The target is a YfiR family protein from Sphaerotilaceae.

Target sequence: MSAWLRLILFSTLLWGGDRVWAQAVPEYTMKATYLYNFMVFAQWPAPEPGEPLNLCVLGSDPFGSALDGLQGKPVNGRRLQVQRLRGYAGVRRCHLLFIAEGEIPNLSLIHSALGEAPVLTVADTPAPGLGIVLAVEGKRLVFDVSLSRVKRSGVELSSKVLQLARSTQ

Starting antibody Fv, with the heavy chain (HC) and light chain (LC) each numbered sequentially: VH: QVQLVQSGAEVKKPGASVKVSCKASGYPSTQRYSHWVRQAPGQGLEWMGRIDTKSGDTKYAPRLQDRVTMTRDTSTSTVYMELSSLRSEDTAVYYCARGLTAPLVRYWGQGTTVTVSS VL: DVVMTQSPLSLPVTLGQPASISCKSSQSVEDDDGITYLHWFQQRPGQSPRRLIYKVSNRSSGVPDRFSGSGSGTDFTLKISRVEAEDVGVYYCMQTLQEPLTFGQGTRLEIK

Predicted structure:
């Protein structure tokens, strides 16, 4: 499936004007789909094509089986690997790090553990220092992007994803 | 590991220009931003500016912005710093340094001695 | 411009003893996300600078654990727990929050 087709599908999910879009899709299934698309439309300064892209969850996993469905999915010629981290060891190997609500008070420790690693940080609980924050607005899933944080992480997000954000700052 | 190899020493007269090169090897894409820093004999370090090697965007130190130009050649992983209208106080060792993001400086070249004398 | 002020500028130390270098910034070097862009470099005689510490307290790869950094706000410290002969050189703090990027004046560490 081409990157262009994936962008169209991502656009329709984010820009869908269907107010009657039922809650048939569970919240964390939808959030997992957003994480996948963030990885499709991001670039890391990785030197080895074909190595896995690591989608990591730190803290209590709210996705459950919704993330298992992403295991092995293609991302621009690489394979997605789901990693559920027990602690801060290994955060530098992540490409996308979802930070669960219970870990938000520990963000300063997480940033120290990340060091200079180019990791896109994502949460659904707002806090300073996150790359992307997912939120529910009415019956829609939206997201905010910190442009300065993403740039300082060394990860690049496509301008097409940025145009779909509720806010960019 | 990323390694930065700079061009050789230069001797210049006042009023001339100098262009120093810095070639990166060993995964240069992981160290996207190239900085230039100089050190006059017996003195400290002075930041001259930086270039985003992907976009070509530059930022120069205000004291030098009228005389410094930074460029890059993405096909050879090489960046260049050109300093014009040389003066004796421009005598220094010129370092390139690279980091993943603009606020990070990690790897340094070996330095290029530029001597400005009449 | 953010002015970085180091003290002492000259630091004679006996082998095996601790050393401490202070760096003060003229204004905060913490960004709006709470990340502080204060770094430490070592320049051995005749060599290029080498990064020791980044973002206040993170040791770069290959830097011995006798080096540590600390501080907050505008006041920062580099400590060497036990000075070795190879530690001779000049130490610089650097802020990278605001352009132009600025260095302290340097602290020359010498063995007594």
């Amino acid at each position: 499936m081409s990157a262009w087709l994936r962008l169209i599908l991502f656009s329709t999910l984010l820009w869908g004007g269907d107010r009657v879009w039922a809650q048939a899709v569970p919240e964390y299934t939808m959030k997992a789909t957003y994480l996948y698309n963030f990885m499709v439309f991001a670039q890391w300064p990785a030197p080895e094509p074909g190595e896995p892209l690591n989608l990591c969850v730190l803290g209590s996993d709210p996705f459950g089986s919704a993330l298992d469905g992403l295991q092995g999915k293609p991302v621009n010629g690489r394979r997605l690997q789901v990693q559920r981290l027990r602690g801060y060891a290994g955060v530098r190997r992540c490409h996308l790090l979802f930070i669960a609500e219970g870990e938000i008070p520990n963000l300063s420790l997480i940033h120290s553990a990340l060091g200079e690693a180019p990791v896109l940080t994502v949460a659904d609980t707002p806090a300073p220092g996150l790359g992307i924050v997912l939120a529910v607005e009415g019956k829609r899933l939206v997201f905010d992007v910190s442009l300065s944080r993403v740039k300082r992480s060394g990860v690049e997000l496509s301008s097409k994803v940025l145009q779909l954000a509720r806010s960019t700052q | 590991q990323v390694q930065l190899v700079q061009s050789g020493a230069e001797v210049k007269k006042p009023g001339a220009s100098v262009k120093v090169s810095c070639k990166a090897s060993g995964y240069p894409s992981t160290q996207r931003y190239s900085h230039w820093v100089r050190q006059a004999p017996g003195q400290g370090l002075e930041w001259m500016g930086r270039i985003d090697t992907k976009s070509g965007d530059t930022k120069y130190a205000p004291r030098l912005q009228d005389r410094v130009t930074m460029t890059r050649d993405t096909s050879t992983s090489t960046v260049y710093m050109e300093l014009s209208s040389l003066r004796s106080e421009d005598t220094a060792v010129y370092y390139c340094a690279r980091g993943l993001t603009a606020p990070l400086v990690r790897y340094w070249g070996q330095g290029t001695t530029v001597t400005v004398s009449s | 411009d953010v002015v970085m002020t180091q003290s002492p500028l000259s630091l004679p130390v006996t082998l095996g003893q601790p050393a401490s270098i202070s760096c003060k910034s003229s204004q905060s070097v913490e960004d709006d996300d709470g990340i502080t862009y204060l770094h430490w470099f070592q320049q051995r005689p005749g060599q290029s600078p080498r990064r020791l510490i980044y973002k206040v307290s993170n040791r770069s790869s290959g830097v011995p654990d006798r080096f540590s950094g600390s501080g907050s706000g505008t006041d920062f410290t580099l400590k060497i727990s036990r000075v070795e002969a190879e530690d001779v050189g000049v130490y610089y703090c650097m802020q990278t929050l605001q352009e132009p990027l600025t260095f302290g004046q340097g602290t020359r560490l010498e063995i007594k």

All structures are computed rather than measured, and every statement about binding is a prediction drawn from a modeled interface.

## LC Y54R

The first candidate carries the framework edit LC Y54R, and its predicted affinity falls far below that of the starting design. The tyrosine rests against G115 and E116 in a target loop, whereas the arginine variant cannot be placed on the target with confidence. Arginine might seem a natural partner for E116, but HC R106 and LC R51 already form salt bridges with that glutamate. The edit may therefore crowd the site with positive charge while removing a flat packing surface. The starting design remains the incumbent.

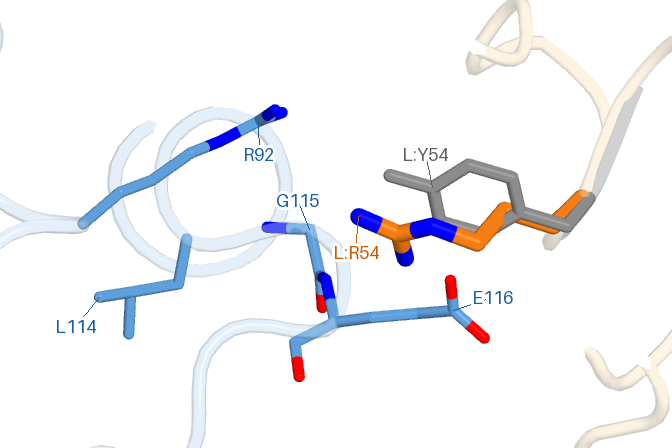
LC Y54R is laid onto the earlier pose, with the old side chain in gray, the new one in orange and target R92, L114, G115 and E116 in blue. In every panel, a dashed line is a polar contact in that particular model; the text follows the consensus of the predictions, so the two can differ.

## HC K54M and HC L100R

With HC K54M in CDR-H2 and HC L100R in CDR-H3, the candidate ranks far lower and is set aside. In the incumbent, the lysine forms a salt bridge with target E156, and the leucine lies against target P45 and P118. No reliable pose emerges for the variant. Proline rings offer a nonpolar surface that plausibly suits leucine better than a charged arginine, although the effects of the two edits cannot be separated.

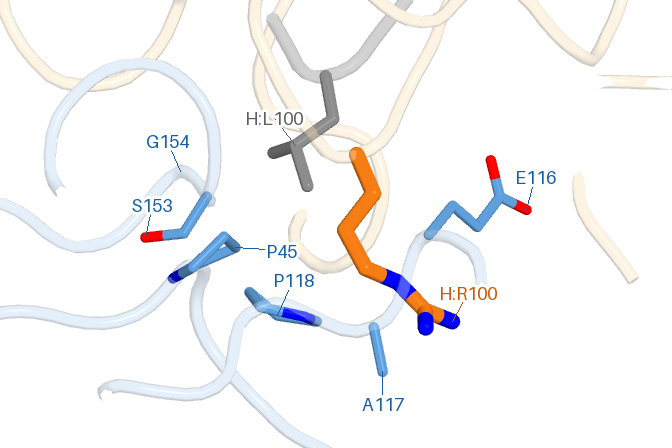
HC L100R is shown with target P45, E116, A117, P118, S153 and G154.

## LC D31A and LC N58L

Combining LC D31A in CDR-L1 with LC N58L in CDR-L2 raises predicted affinity. The aspartate's salt bridge to target R152 gives way to a glancing contact from alanine, and the asparagine's hydrogen bond to target S112 is replaced by packing from leucine. LC D33 also loses its contact with target G129, including a hydrogen bond to the backbone.

Exposed polar contacts compete with water and can be worth little, so the new packing, or a rearrangement of CDR-L1, may outweigh these losses. Neither edit can be credited alone. Both are carried forward in the new incumbent.

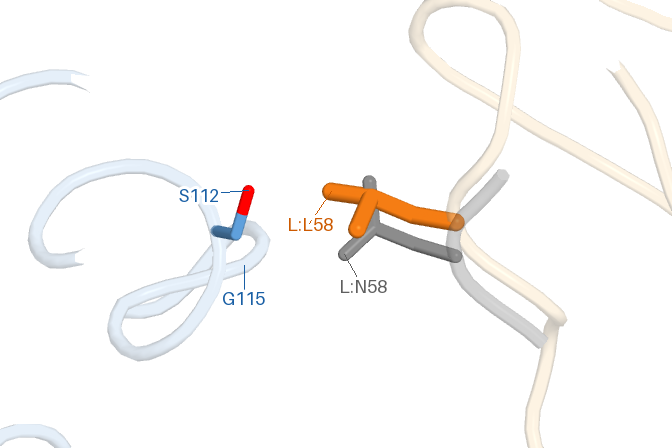
LC N58L is shown beside target S112 and G115.

## LC D32S

After the CDR-L1 edit LC D32S, predicted affinity falls steeply. In the incumbent, LC D32 hydrogen-bonds to target S148 and forms a salt bridge with target R152, the former partner of LC D31. With serine, the binding arrangement becomes uncertain. Serine is shorter and uncharged, so the result suggests that this design depends on an acid within reach of R152. The aspartate is kept.

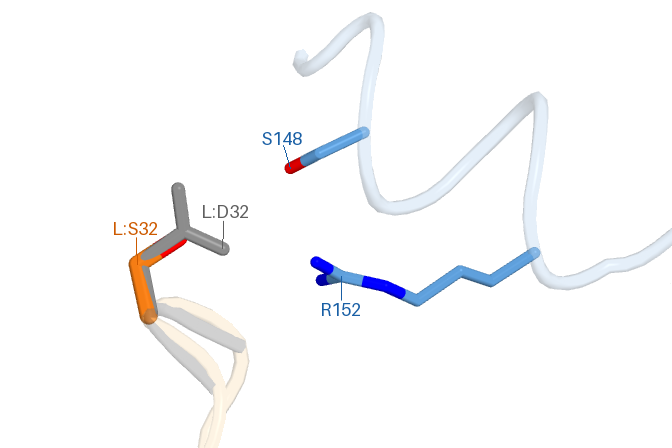
LC D32S is laid onto the earlier pose near target S148 and R152.

## HC K54D and LC E30L

The candidate bearing HC K54D and LC E30L ranks lower than the incumbent, and neither edit is retained. HC K54 donates a hydrogen bond to target Q43 and pairs with target E156, while aspartate holds no lasting contact there. LC position 30, in CDR-L1, has no consistent target partner as either glutamate or leucine. Repulsion between the new aspartate and E156 is a reasonable explanation, though an indirect effect of LC E30L remains possible.

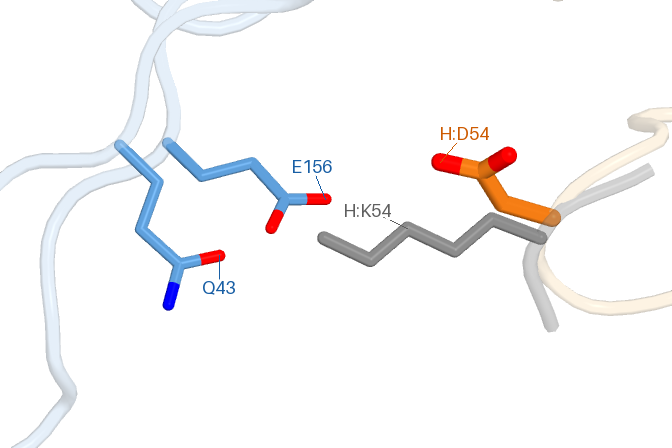
HC K54D is shown with target Q43 and E156.

## LC L101H

Predicted affinity rises with LC L101H in CDR-L3, and this candidate becomes the incumbent. Neither the leucine nor the histidine engages the target persistently, so the contacts do not explain the gain. An influence on the shape of the neighboring antibody loops is conceivable but untested.

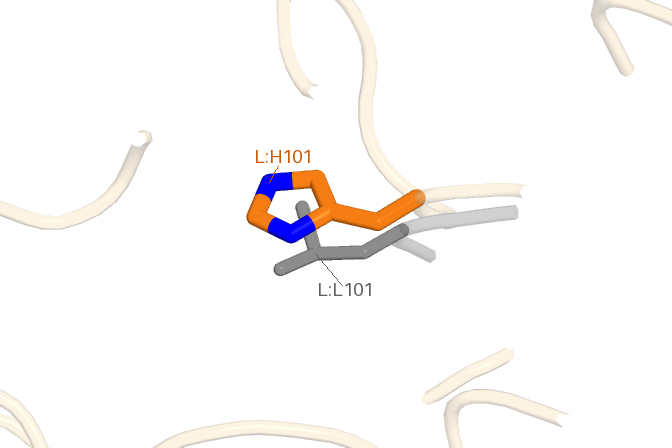
LC L101H is shown with no target residue close enough to be drawn.

## HC P103D

HC P103D, in CDR-H3, ranks far higher than the incumbent. The proline has no stable contact with the target, but the aspartate lies against target R152 and forms a salt bridge with it. Next door, HC L104 loses its close packing with target E116. The likely source of the gain is a carboxylate that complements this helical arginine, and removing the proline ring may also free the backbone to position it. The edit is carried forward.

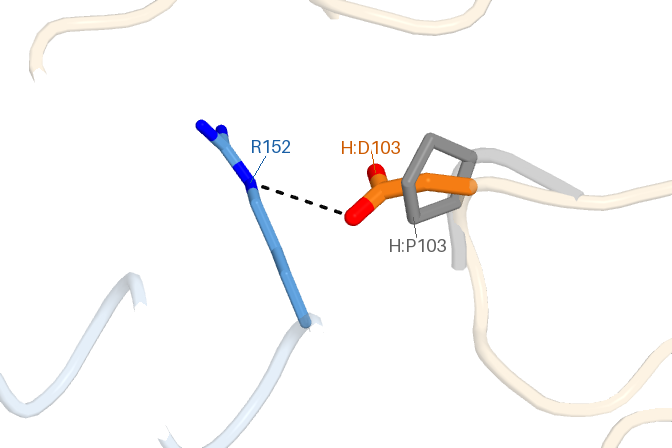
HC P103D is shown beside target R152.

## HC L104F and LC K55E

When HC L104F in CDR-H3 is paired with LC K55E in CDR-L2, predicted affinity falls sharply, and the incumbent stands. Before the edits, HC L104 only grazes target E116, and LC K55 hydrogen-bonds to the backbone of target G115. Afterward, the complex cannot be modeled with confidence. Glutamate cannot donate that hydrogen bond and would bring negative charge near E116, while the larger phenylalanine may be hard to accommodate. Either edit, or both, could be responsible.

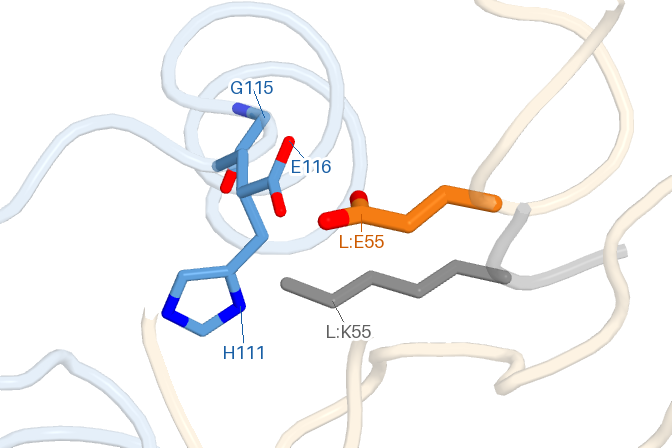
LC K55E is shown with target H111, G115 and E116.

## LC L97I

The CDR-L3 edit LC L97I leaves predicted affinity essentially unchanged. Leucine and isoleucine both just brush target R152, and a change in branching probably matters little at so marginal a contact. The incumbent keeps its leucine.

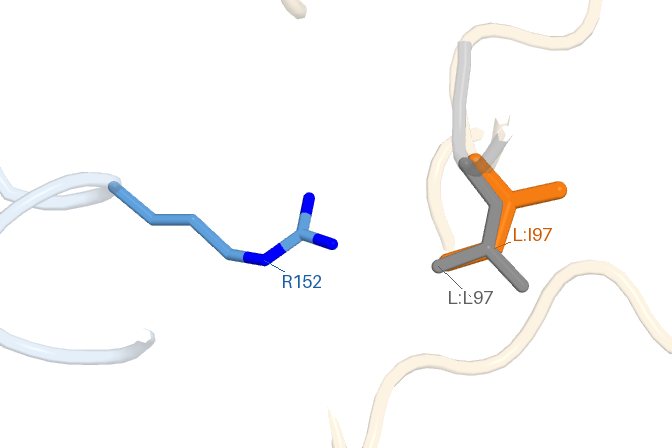
LC L97I is shown near target R152.

## HC R106M

With HC R106M in CDR-H3, the candidate ranks far lower. The arginine lies against target E116 and forms a salt bridge with it, whereas the methionine variant yields no dependable pose. Methionine preserves a long, flexible side chain but lacks the charge and hydrogen-bond donors, which suggests that these are what the position needs. HC R106 is retained.

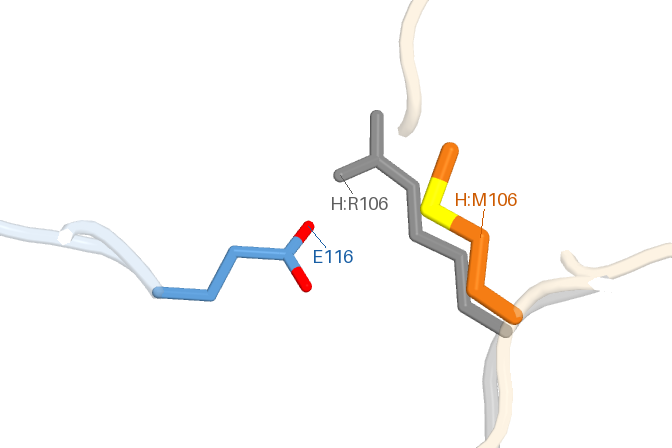
HC R106M is shown beside target E116.

## HC D103E

HC D103E ranks about level with the incumbent. Like aspartate, glutamate sits against target R152 and forms a salt bridge with it. The site appears to tolerate an extra methylene group as long as the carboxylate is preserved, perhaps because the arginine is flexible enough to adjust. With no clear gain, the aspartate stays.

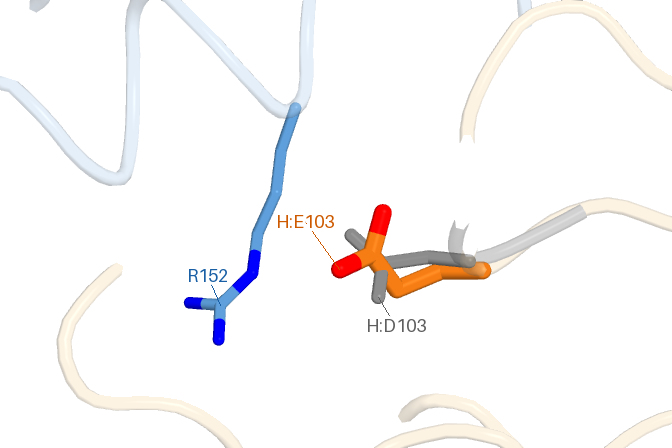
HC D103E is shown with target R152.

## LC A31G

Predicted affinity holds steady under LC A31G. Alanine and glycine each make only slight contact with target R152, so the methyl group at this CDR-L1 position seems to contribute little. The incumbent retains alanine.

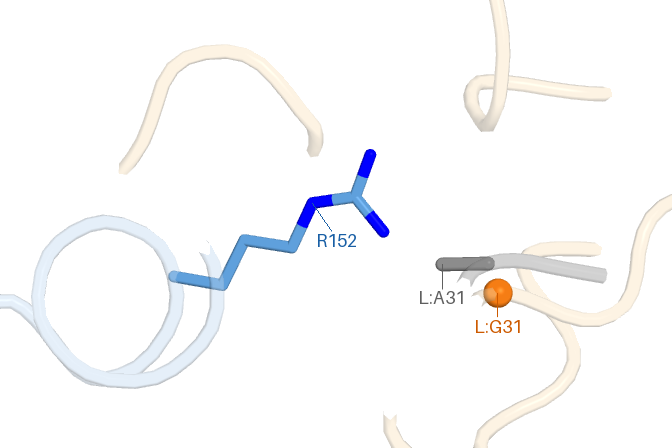
LC A31G is shown near target R152.

## HC D103P and LC L97D

This candidate combines HC D103P with LC L97D, and its predicted affinity falls by a wide margin. The restored proline still contacts target R152 but cannot form the salt bridge. The new LC aspartate makes a backbone hydrogen bond with R152, which the leucine had only skimmed, and HC L104 regains its packing with target E116.

These additions evidently do not compensate. Given the large effect of HC P103D alone, losing that acid is the likeliest cause, although LC L97D is not tested separately. An acid near R152 apparently needs the geometry to pair with its charged end. Neither edit is kept.

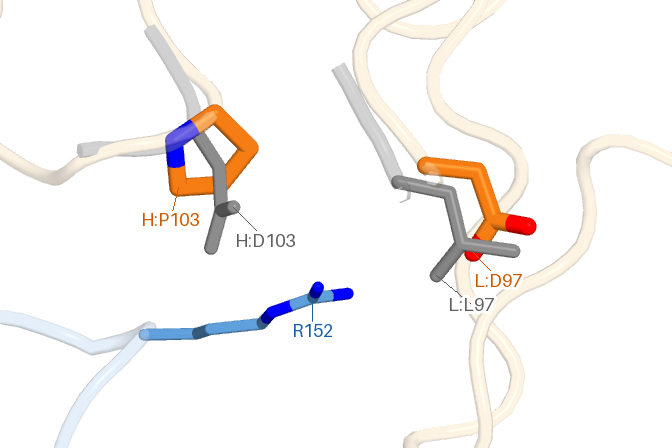
HC D103P and LC L97D are shown with target R152.

## HC K54N

HC K54N makes no appreciable difference to the ranking, and the incumbent is unchanged. The lysine's hydrogen bond to target Q43 and salt bridge to target E156 both disappear, and asparagine establishes nothing lasting in their place. Those contacts thus seem dispensable, perhaps because HC R32 also pairs with E156. By inference, the losses in the candidates containing HC K54M and HC K54D owe more to the incoming residue or the accompanying edit than to the removal of lysine.

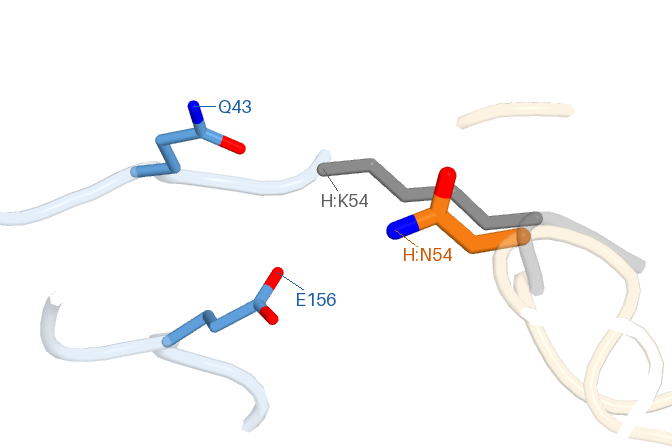
HC K54N is shown with target Q43 and E156.

## The final design and the target's preferences

The best design overall is the incumbent established by HC P103D, which also carries LC D31A, LC N58L and LC L101H. It ranks far higher than the starting design, and its interface is predicted with confidence.

Final sequence: VH: QVQLVQSGAEVKKPGASVKVSCKASGYPSTQRYSHWVRQAPGQGLEWMGRIDTKSGDTKYAPRLQDRVTMTRDTSTSTVYMELSSLRSEDTAVYYCARGLTADLVRYWGQGTTVTVSS VL: DVVMTQSPLSLPVTLGQPASISCKSSQSVEADDGITYLHWFQQRPGQSPRRLIYKVSLRSSGVPDRFSGSGSGTDFTLKISRVEAEDVGVYYCMQTLQEPHTFGQGTRLEIK

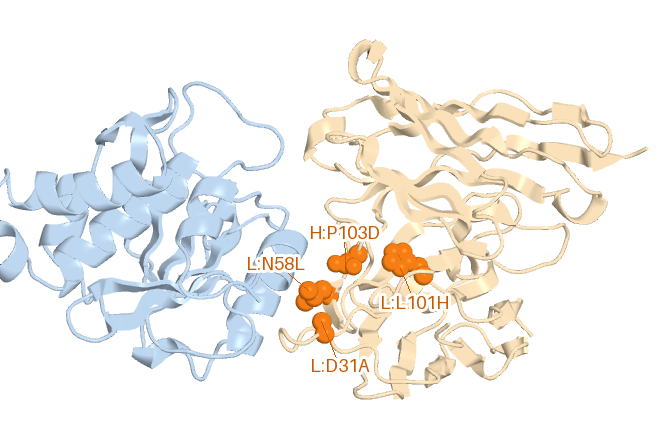
The whole final complex is shown with the target in pale blue, the binder in pale orange and the side chains that differ from the start as orange spheres.

The predictions favor a binder that complements two oppositely charged target residues. At the helical R152, they favor an acid at HC 103, either aspartate or glutamate, with HC T101 and LC Y37 packed alongside. LC D33 pairs with the nearby target R149. LC D32 is also best preserved, since serine there is costly in an earlier incumbent, although its salt bridge is not among the final contacts.

At the target loop containing G115 and E116, the favored arrangement has arginine at HC 106 and the aromatic LC Y54, accompanied by a salt bridge from LC R51 and a hydrogen bond from LC K55. Nonpolar side chains extend the interface, with HC L100 against target P45, P118 and G154, and LC L58 against target S112, though the evidence for each comes from paired edits. Histidine is preferred to leucine at LC 101 for reasons the contacts do not reveal.

There is latitude for alanine or glycine at LC 31, leucine or isoleucine at LC 97, and lysine or asparagine at HC 54. The predictions disfavor proline at HC 103, methionine at HC 106 and arginine at LC 54. Less directly, they also argue against a charge at HC 100 and against acids at LC 55 or HC 54, close to the target's own glutamates.